The target is a bacterial helix-turn-helix transcriptional regulator.

Target sequence: MYTPKSNQSKLAQADAPTQLIGVAQTMRIIGGKWKMVILAQLREEPRRFSSLQRAVPGITQRMLTLQLRELEADGLVVRTVYRQVPPRVDYALTPLGQSLLPVLNEMQWWGDAYATRAGRGKRTPQ

Starting nanobody binder, numbered sequentially along the chain: QVQLQESGGGLVQAGGSLRLSCAASGSISYILQTDWDRQAPGKQRELVATIFSSGKTKYADSVKGRFTISRDNAKNTVYLQMNSLKPEDTAVYYCNAQILLRSGSADEYWGQGTQVTVSS

The predicted pose of the binder on its target:
């Protein structure tokens, strides 16, 4: 298990009970198989439902629906409606959702490095 | 209440340049996406350029290499730099934006348009 340097935890001992609340909260919000992958697909532009489903291999329509509802409820994604005929509905990252992109980048870097140890591809620079 | 105001249109000779501005005002939390559309007389409105909140841009094939969309987030303003203008670029240019309101909902807003006329 990765741990920070022990010298950094000197301040954390003075307030130790709250040290891990942030990580636990993060996992409660973005944990699971699909949410960070969906957020990644929205990093550059809004997408409609069918585009997201095609961009996330293996996700079912029902699972994507559920994941998007939860991401909306947590304020990470917003639905936008284009007033055209027929109307178009896209999903977009909110500013809060965008604030997770650096976290996603670090998760990607770590995951790639882990896969290299297991005989998968090597870490790719950003 | 959100308003979009275009400016910078006018009459220009073929080969010339113009810069359009789209300034957003009102109860804006965040601009998710801004598009420039144009409509020539007797034709359907067409998408010209898009800038997303990420900074990614997209262009219609007819304007690639000649038009550049950019933004100034501090001023809530999006620009369209139009170079090497052709008579077929003559149209009313509209800005359109998907805007996240302080209420947490998002909606689409349109400006009133600015005329660009390119003479041969």
């Amino acid at each position: 298990m990765y741990t920070p340097k022990s010298n950094q935890s000197k301040l954390a001992q003075a307030d130790a009970p709250t040290q891990l609340i942030g990580v636990a909260q993060t996992m409660r919000i973005i944990g699971g198989k699909w949410k960070m992958v969906i957020l990644a697909q929205l990093r550059e532009e809004p997408r409609r439902f069918s585009s997201l489903q095609r961009a996330v291999p293996g996700i079912t329509q029902r699972m994507l629906t559920l994941q998007l509802r939860e991401l909306e409820a947590d304020g990470l994604v917003v639905r936008t409606v284009y007033r055209q005929v027929p109307p178009r509905v896209d999903y977009a990252l909110t500013p809060l959702g965008q604030s997770l992109l650096p976290v996603l980048n670090e998760m990607q870097w770590w995951g790639d490095a882990y896969a290299t140890r297991a005989g998968r591809g090597k870490r790719t620079p950003q | 209440q959100v308003q979009l105001q275009e400016s910078g249109g006018g009459l220009v000779q073929a080969g010339g340049s113009l810069r359009l501005s789209c300034a957003a005002s009102g109860s804006i939390s965040y601009i998710l996406q801004t598009d420039w559309d144009r409509q020539a007389p007797g034709k359907q409105r067409e998408l010209v350029a898009t800038i997303f909140s990420s900074g990614k841009t997209k262009y219609a094939d007819s304007v690639k290499g000649r038009f550049t969309i950019s933004r100034d987030n501090a001023k809530n303003t999006v620009y369209l730099q139009m170079n090497s203008l052709k008579p077929e670029d003559t149209a009313v240019y509209y800005c359109n934006a998907q805007i996240l309101l302080r209420s947490g909902s998002a909606d689409e807003y349109w400006g009133q348009g600015t005329q660009v006329t390119v003479s041969s």

Every structure, and every gain or loss described here, is computed rather than measured.

The first mutant has aspartate in place of the binder's Gln33, asparagine in place of Ser54 and phenylalanine in place of Ala106. The original residues hydrogen-bond to target Tyr82, hydrogen-bond to the target Glu44 backbone and rest against target Val78, respectively. The predicted interaction loses much of its strength against the starting design. No reliable pose emerges, and the three effects cannot be separated.

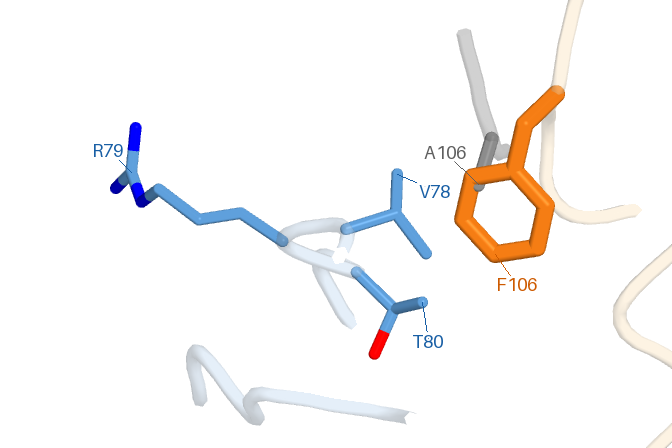
Phenylalanine in place of Ala106 near target Val78, Arg79 and Thr80, with the old side chain gray, the new one orange and target residues blue. Only one of the repeated predictions is pictured each time, with dashes for its possible hydrogen bonds; some don't hold up in repeat predictions, and the text doesn't count them.

Binder Gln98, in CDR3, lies against Thr80 and Tyr82 on a target strand. When methionine is introduced in its place, predicted binding is improved, and this mutant becomes the running best. Methionine keeps both contacts, although binder Ala106 loosens from target Val78. A nonpolar chain probably suits the threonine methyl and tyrosine ring better than an amide does.

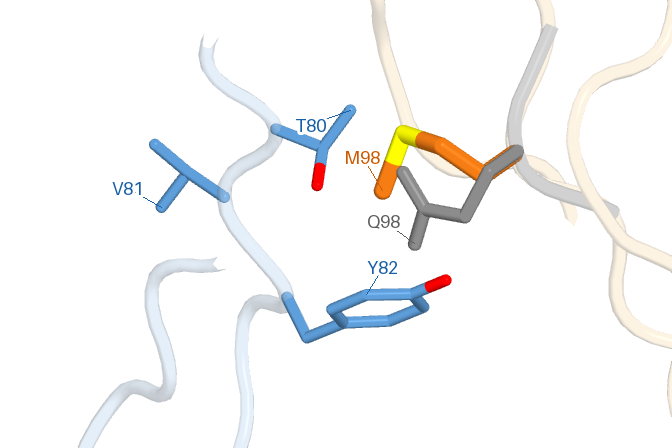
Methionine in place of Gln98, beside target Thr80, Val81 and Tyr82.

In the binder's CDR2, asparagine goes in place of Phe52, lysine in place of Ser53 and histidine in place of Lys58. On the target, Phe52 covers Glu45 and Pro46, Ser53 hydrogen-bonds to Gln98, and Lys58 forms a salt bridge with Glu45. Given these substitutions, the model would expect greatly diminished binding. The pose is uncertain, perhaps because a nonpolar contact and a charge pair are disturbed together.

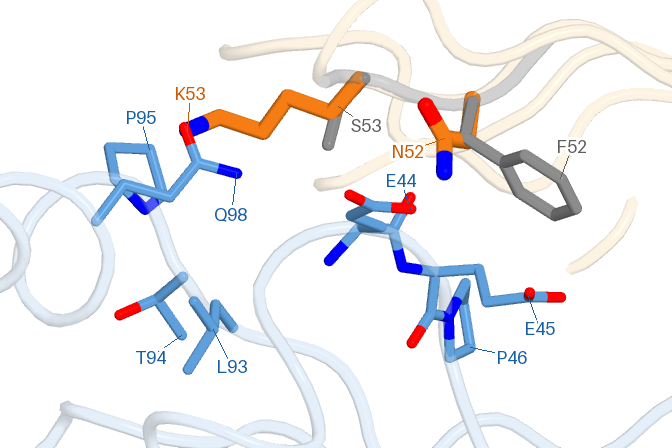
Asparagine in place of Phe52 and lysine in place of Ser53, near target Glu45, Pro46 and Gln98.

Another mutant has tyrosine in place of binder Leu32, which grazes target Val78, Thr80, Ala92 and Leu93, and leucine in place of Ser54, the partner of target Glu44. Its predicted interaction is far weaker than that of the running best. No dependable pose is found. Tyrosine may be too bulky, and leucine cannot supply serine's side-chain hydrogen bond.

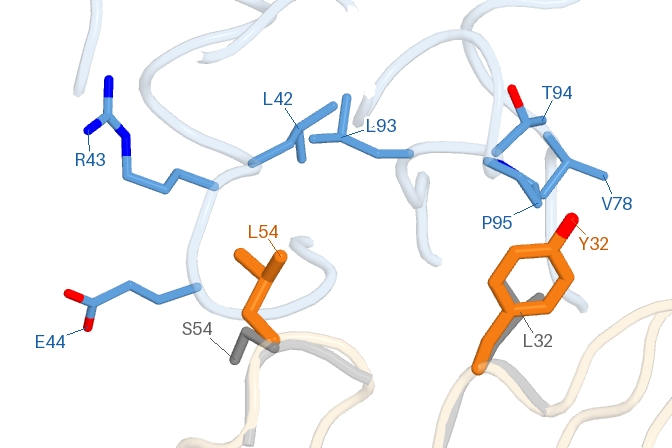
Tyrosine in place of Leu32 and leucine in place of Ser54, near target Glu44, Val78 and Leu93.

Binder Leu100 contacts target Pro95, while binder Glu108 lies against target Tyr82 and hydrogen-bonds with the Arg83 backbone. With isoleucine in place of Leu100 and asparagine in place of Glu108, predicted binding is sharply weakened. Isoleucine trades Pro95 for target Val78, and binder Leu32 gains contact with target Ala92. Asparagine keeps Tyr82 but loses the bonds to Arg83, a plausible source of the decline.

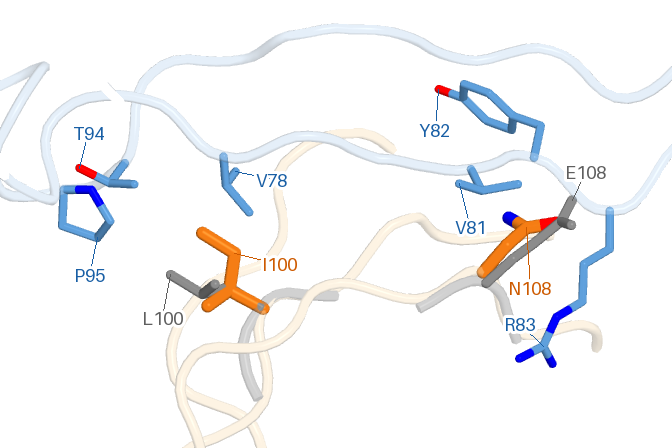
Isoleucine in place of Leu100 and asparagine in place of Glu108, near target Val78, Tyr82, Arg83 and Pro95.

Binder Tyr30 rests on target Pro95 and Gln98, hydrogen-bonding to the latter. Histidine in place of Tyr30 is combined with glutamine in place of Phe52 and asparagine in place of Met98, which cover target Pro46 and Tyr82, respectively. The model expects much diminished binding. It cannot place the binder reliably, possibly because three packing residues all become more polar.

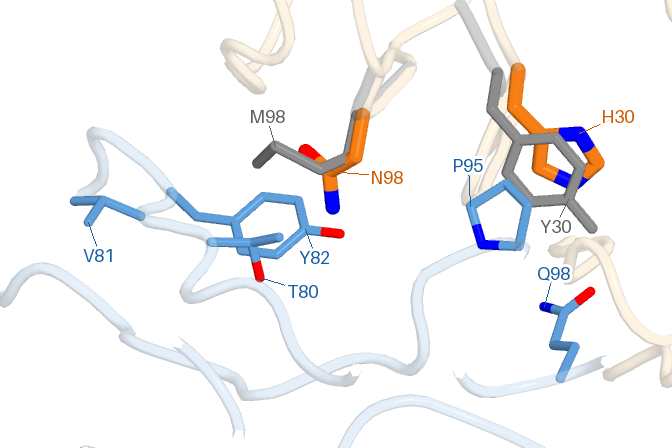
Histidine in place of Tyr30 and asparagine in place of Met98, near target Thr80, Tyr82, Pro95 and Gln98.

Valine in place of binder Leu32, leucine in place of Phe52 and glutamate in place of Leu100 alter the contacts near target Ala92, Pro46 and Pro95, respectively. The modelled interaction loses considerable strength against the running best. The pose is unresolved, but both the missing aromatic ring and a charge beside proline could be costly.

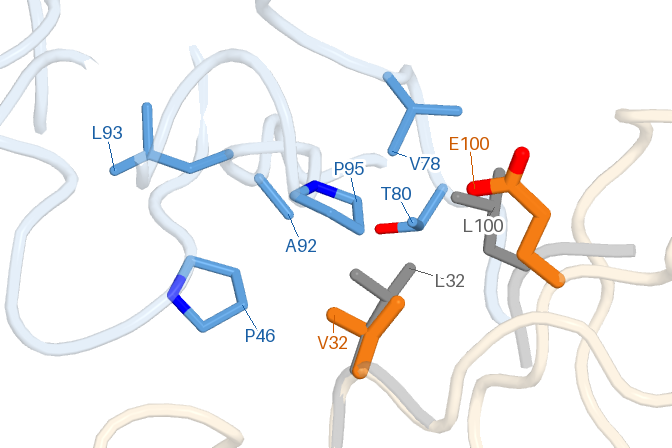
Valine in place of Leu32 and glutamate in place of Leu100, near target Val78, Ala92 and Pro95.

The next mutant has methionine in place of binder Leu32, near target Ala92, with glycine in place of Gln33 and isoleucine in place of Asn96. Gln33 hydrogen-bonds to target Tyr82, which Asn96 only brushes. When these are introduced, predicted binding is greatly weakened. No trustworthy pose results, and glycine's lack of a side chain for Tyr82 is one possible cause.

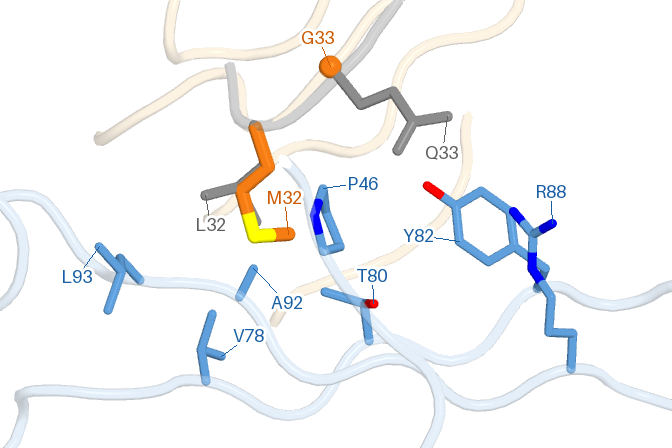
Methionine in place of Leu32 and glycine in place of Gln33, near target Thr80, Tyr82 and Ala92.

Isoleucine goes in place of binder Tyr30, beside target Pro95, while histidine in place of Gln33 and glutamine in place of Met98 change two partners of target Tyr82. Given this combination, expected binding is severely diminished. The binder has no well-defined pose. Glutamine at 98 supported one in the starting design, so the other two substitutions probably contribute.

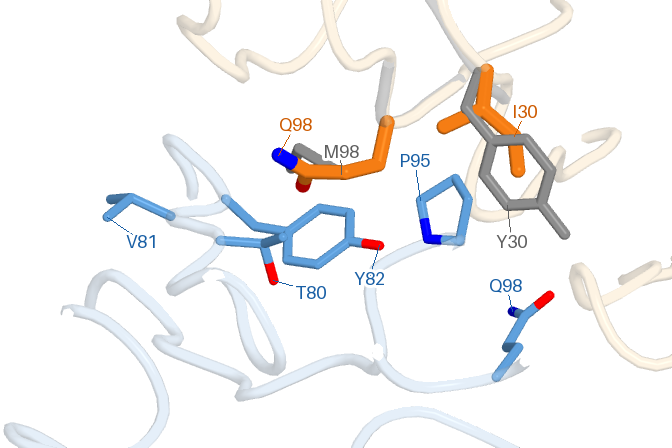
Isoleucine in place of Tyr30 and glutamine in place of Met98, near target Thr80, Tyr82, Pro95 and Gln98.

Binder Ala106 now only skims target Val78, Arg79 and Thr80. With proline in its place, the predicted interaction loses much of its strength. The pose becomes uncertain, which such light contacts do not explain. Proline may instead distort the CDR3 backbone.

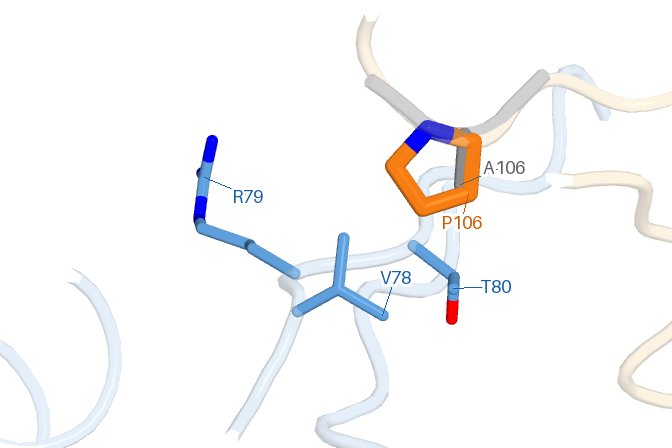
Proline in place of Ala106, near target Val78, Arg79 and Thr80.

Binder Phe52 lies over target Glu45 and Pro46. When isoleucine alone is introduced in its place, predicted binding is greatly weakened. No credible pose remains. Hydrophobicity is apparently not enough, and this target loop may need the particular shape of the phenyl ring.

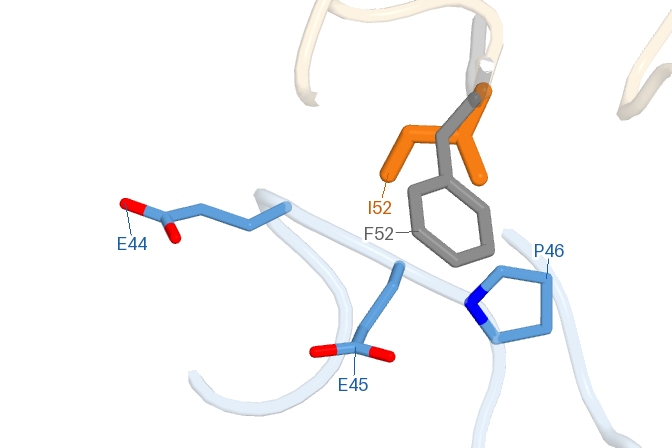
Isoleucine in place of Phe52, near target Glu44, Glu45 and Pro46.

Methionine in place of binder Tyr30 is combined with aspartate in place of both Ser54 and Asn96. The original residues meet the target at Pro95 and Gln98, at Glu44 and, lightly, at Tyr82. The model expects much diminished binding. The binder adopts a different pose: Met30 has no steady contact, Asp54 hydrogen-bonds with target Glu44 and Asn105, and Asp96 forms a salt bridge with target Arg120. Added negative charge may disfavor the original fit beside the target's glutamates.

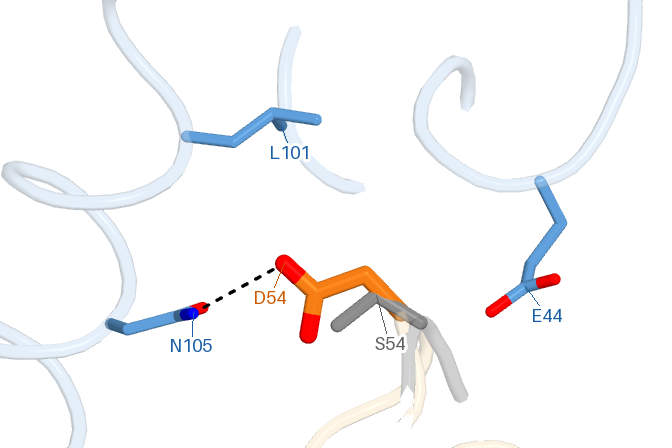
Aspartate in place of Ser54, near target Glu44, Leu101 and Asn105.

Phenylalanine in place of binder Tyr30 and tryptophan in place of Phe52 change the rings facing target Pro95 and Pro46. The predicted interaction loses strength against the running best. Both rings keep their packing partners, and binder Gln33 gains packing against target Tyr82. However, the hydrogen bond from position 30 to target Gln98 disappears, as does the salt bridge from binder Lys58 to target Glu45, which the larger tryptophan may disturb.

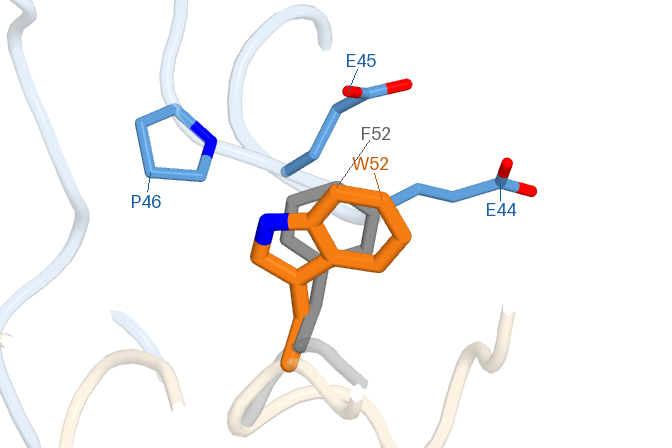
Tryptophan in place of Phe52, beside target Glu44, Glu45 and Pro46.

A further mutant has phenylalanine in place of binder Ser54, glutamate in place of Asp107 and histidine in place of Glu108. Ser54 bonds to target Glu44, Asp107 forms a salt bridge with target Arg83, and Glu108 engages target Tyr82 and Arg83. With these introduced, predicted binding is sharply weakened. The pose is unreliable, perhaps because polar contacts at two separate sites change together.

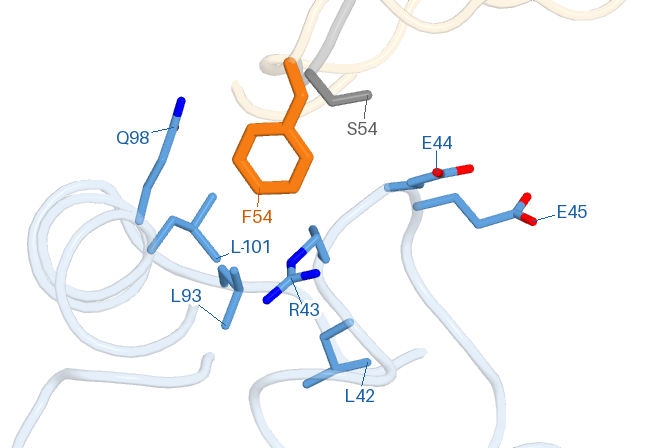
Phenylalanine in place of Ser54, near target Arg43, Glu44 and Glu45.

Tyrosine in place of binder Phe52 adds a hydroxyl near target Glu45 and Pro46, and aspartate in place of Glu108 shortens the side chain that reaches target Tyr82 and Arg83. Given this pair, expected binding is greatly diminished. No clear pose emerges, suggesting that at least one site is sensitive to small differences in geometry.

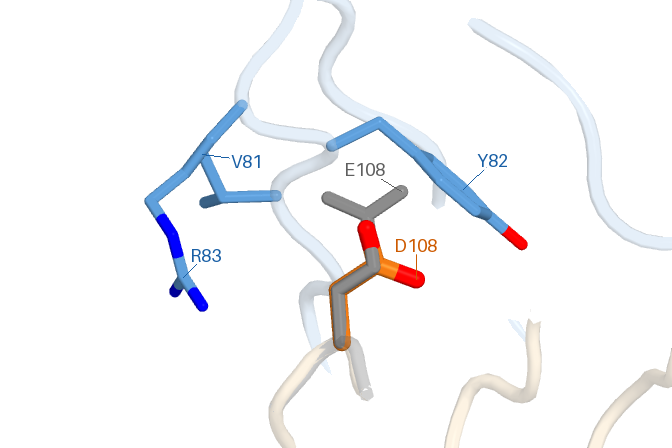
Aspartate in place of Glu108, near target Val81, Tyr82 and Arg83.

Isoleucine in place of binder Leu32 and histidine in place of Asn96 alter two marginal contacts, around target Ala92 and Tyr82. The predicted interaction gains strength, and both substitutions join Met98 in the running best. Ile32 still touches the target only lightly, and binder Glu108 loses a backbone hydrogen bond to target Arg83. His96 now sits against Tyr82, so ring-to-ring contact is a likely benefit, although neither substitution is tested alone.

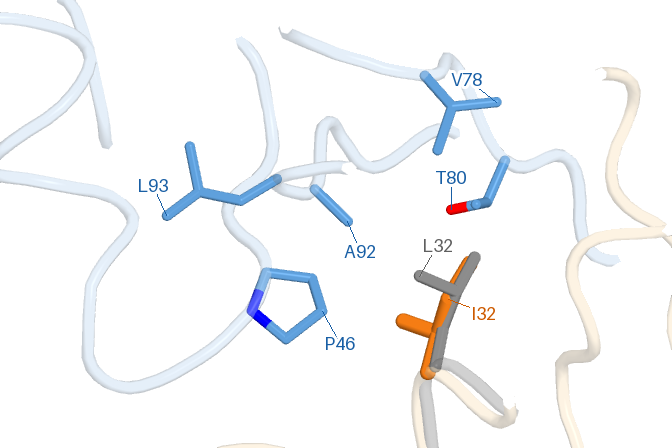
Isoleucine in place of Leu32, near target Pro46, Val78, Thr80 and Ala92.

The next mutant has arginine in place of binder Ser29, methionine in place of Tyr30 and tyrosine in place of Leu100. Ser29 has no steady contact, Tyr30 engages target Pro95 and Gln98, and Leu100 now just brushes target Val78 and Pro95. When these are introduced, predicted binding is improved, and all three are carried forward. Arg29 makes no steady contact either, while Met30 lies against target Thr94 and Pro95, and Tyr100 spans those two and Val78. Broader coverage of this patch probably offsets the lost hydrogen bond. Met30 also appeared in a mutant that fared poorly, so its value may depend on its companions.

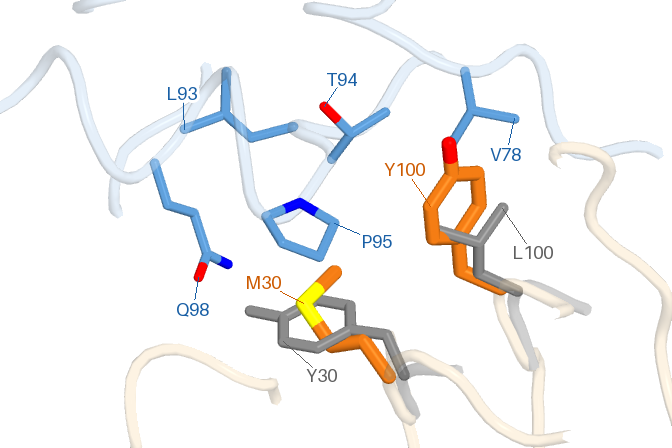
Methionine in place of Tyr30 and tyrosine in place of Leu100, beside target Val78, Thr94 and Pro95.

Binder Ile32 now rests against target Ala92, and Gln33 still hydrogen-bonds to target Tyr82. Given methionine in place of Ile32 and tryptophan in place of Gln33, the model would expect greatly diminished binding. No reliable pose is found, and the longer and bulkier side chains may crowd the target's strands.

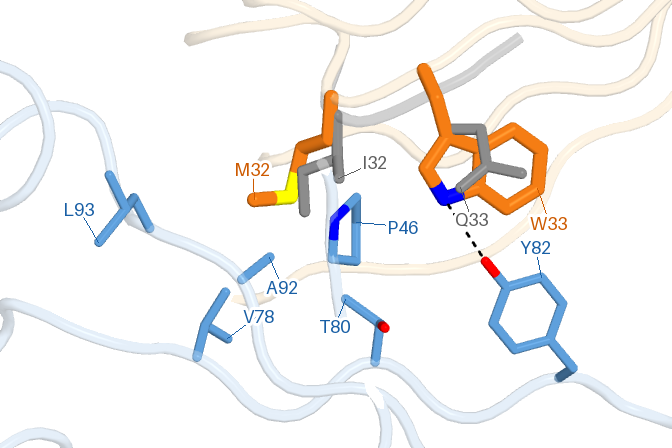
Methionine in place of Ile32 and tryptophan in place of Gln33, near target Thr80, Tyr82 and Ala92.

The best design overall carries Arg29, Met30, Ile32, His96, Met98 and Tyr100. It has a confidently modelled interface and is predicted to bind far better than the starting design.

Final sequence: QVQLQESGGGLVQAGGSLRLSCAASGSIRMIIQTDWDRQAPGKQRELVATIFSSGKTKYADSVKGRFTISRDNAKNTVYLQMNSLKPEDTAVYYCHAMIYLRSGSADEYWGQGTQVTVSS

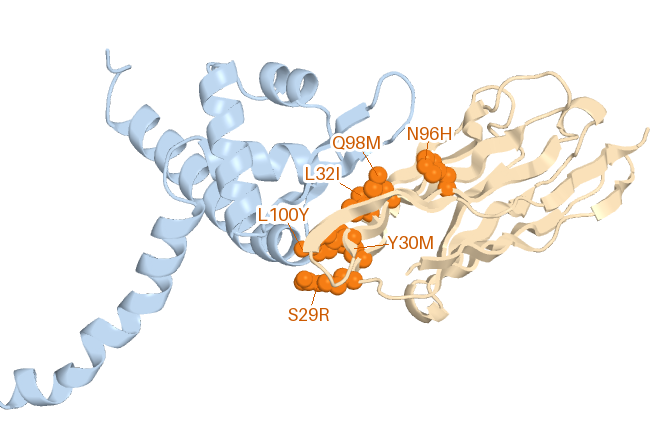
The final complex, with the target pale blue, the binder pale orange and the side chains that differ from the start as orange spheres.

The predictions favor nonpolar and aromatic coverage of the target's strands and the start of the adjoining helix. This comes from binder Met98 and His96 against target Tyr82, Ile32 against target Ala92, and Met30 with Tyr100 over target Thr94 and Pro95. Among these, only Met98 shows its benefit in isolation.

They also favor keeping the original contacts around this surface. Target Glu44, Glu45 and Pro46 are met by binder Phe52, the small hydroxyl-bearing Ser54 and the positive Lys56 and Lys58. Binder Ser53 and Gln33 hydrogen-bond to target Gln98 and Tyr82, respectively, and the acidic Asp107 and Glu108 pair with target Arg83. The clearest substitutions to avoid are isoleucine at binder position 52 and proline at 106. Every mutant altering binder position 33, 52, 54 or 108 is predicted to bind less well, although most of that evidence comes from combined substitutions.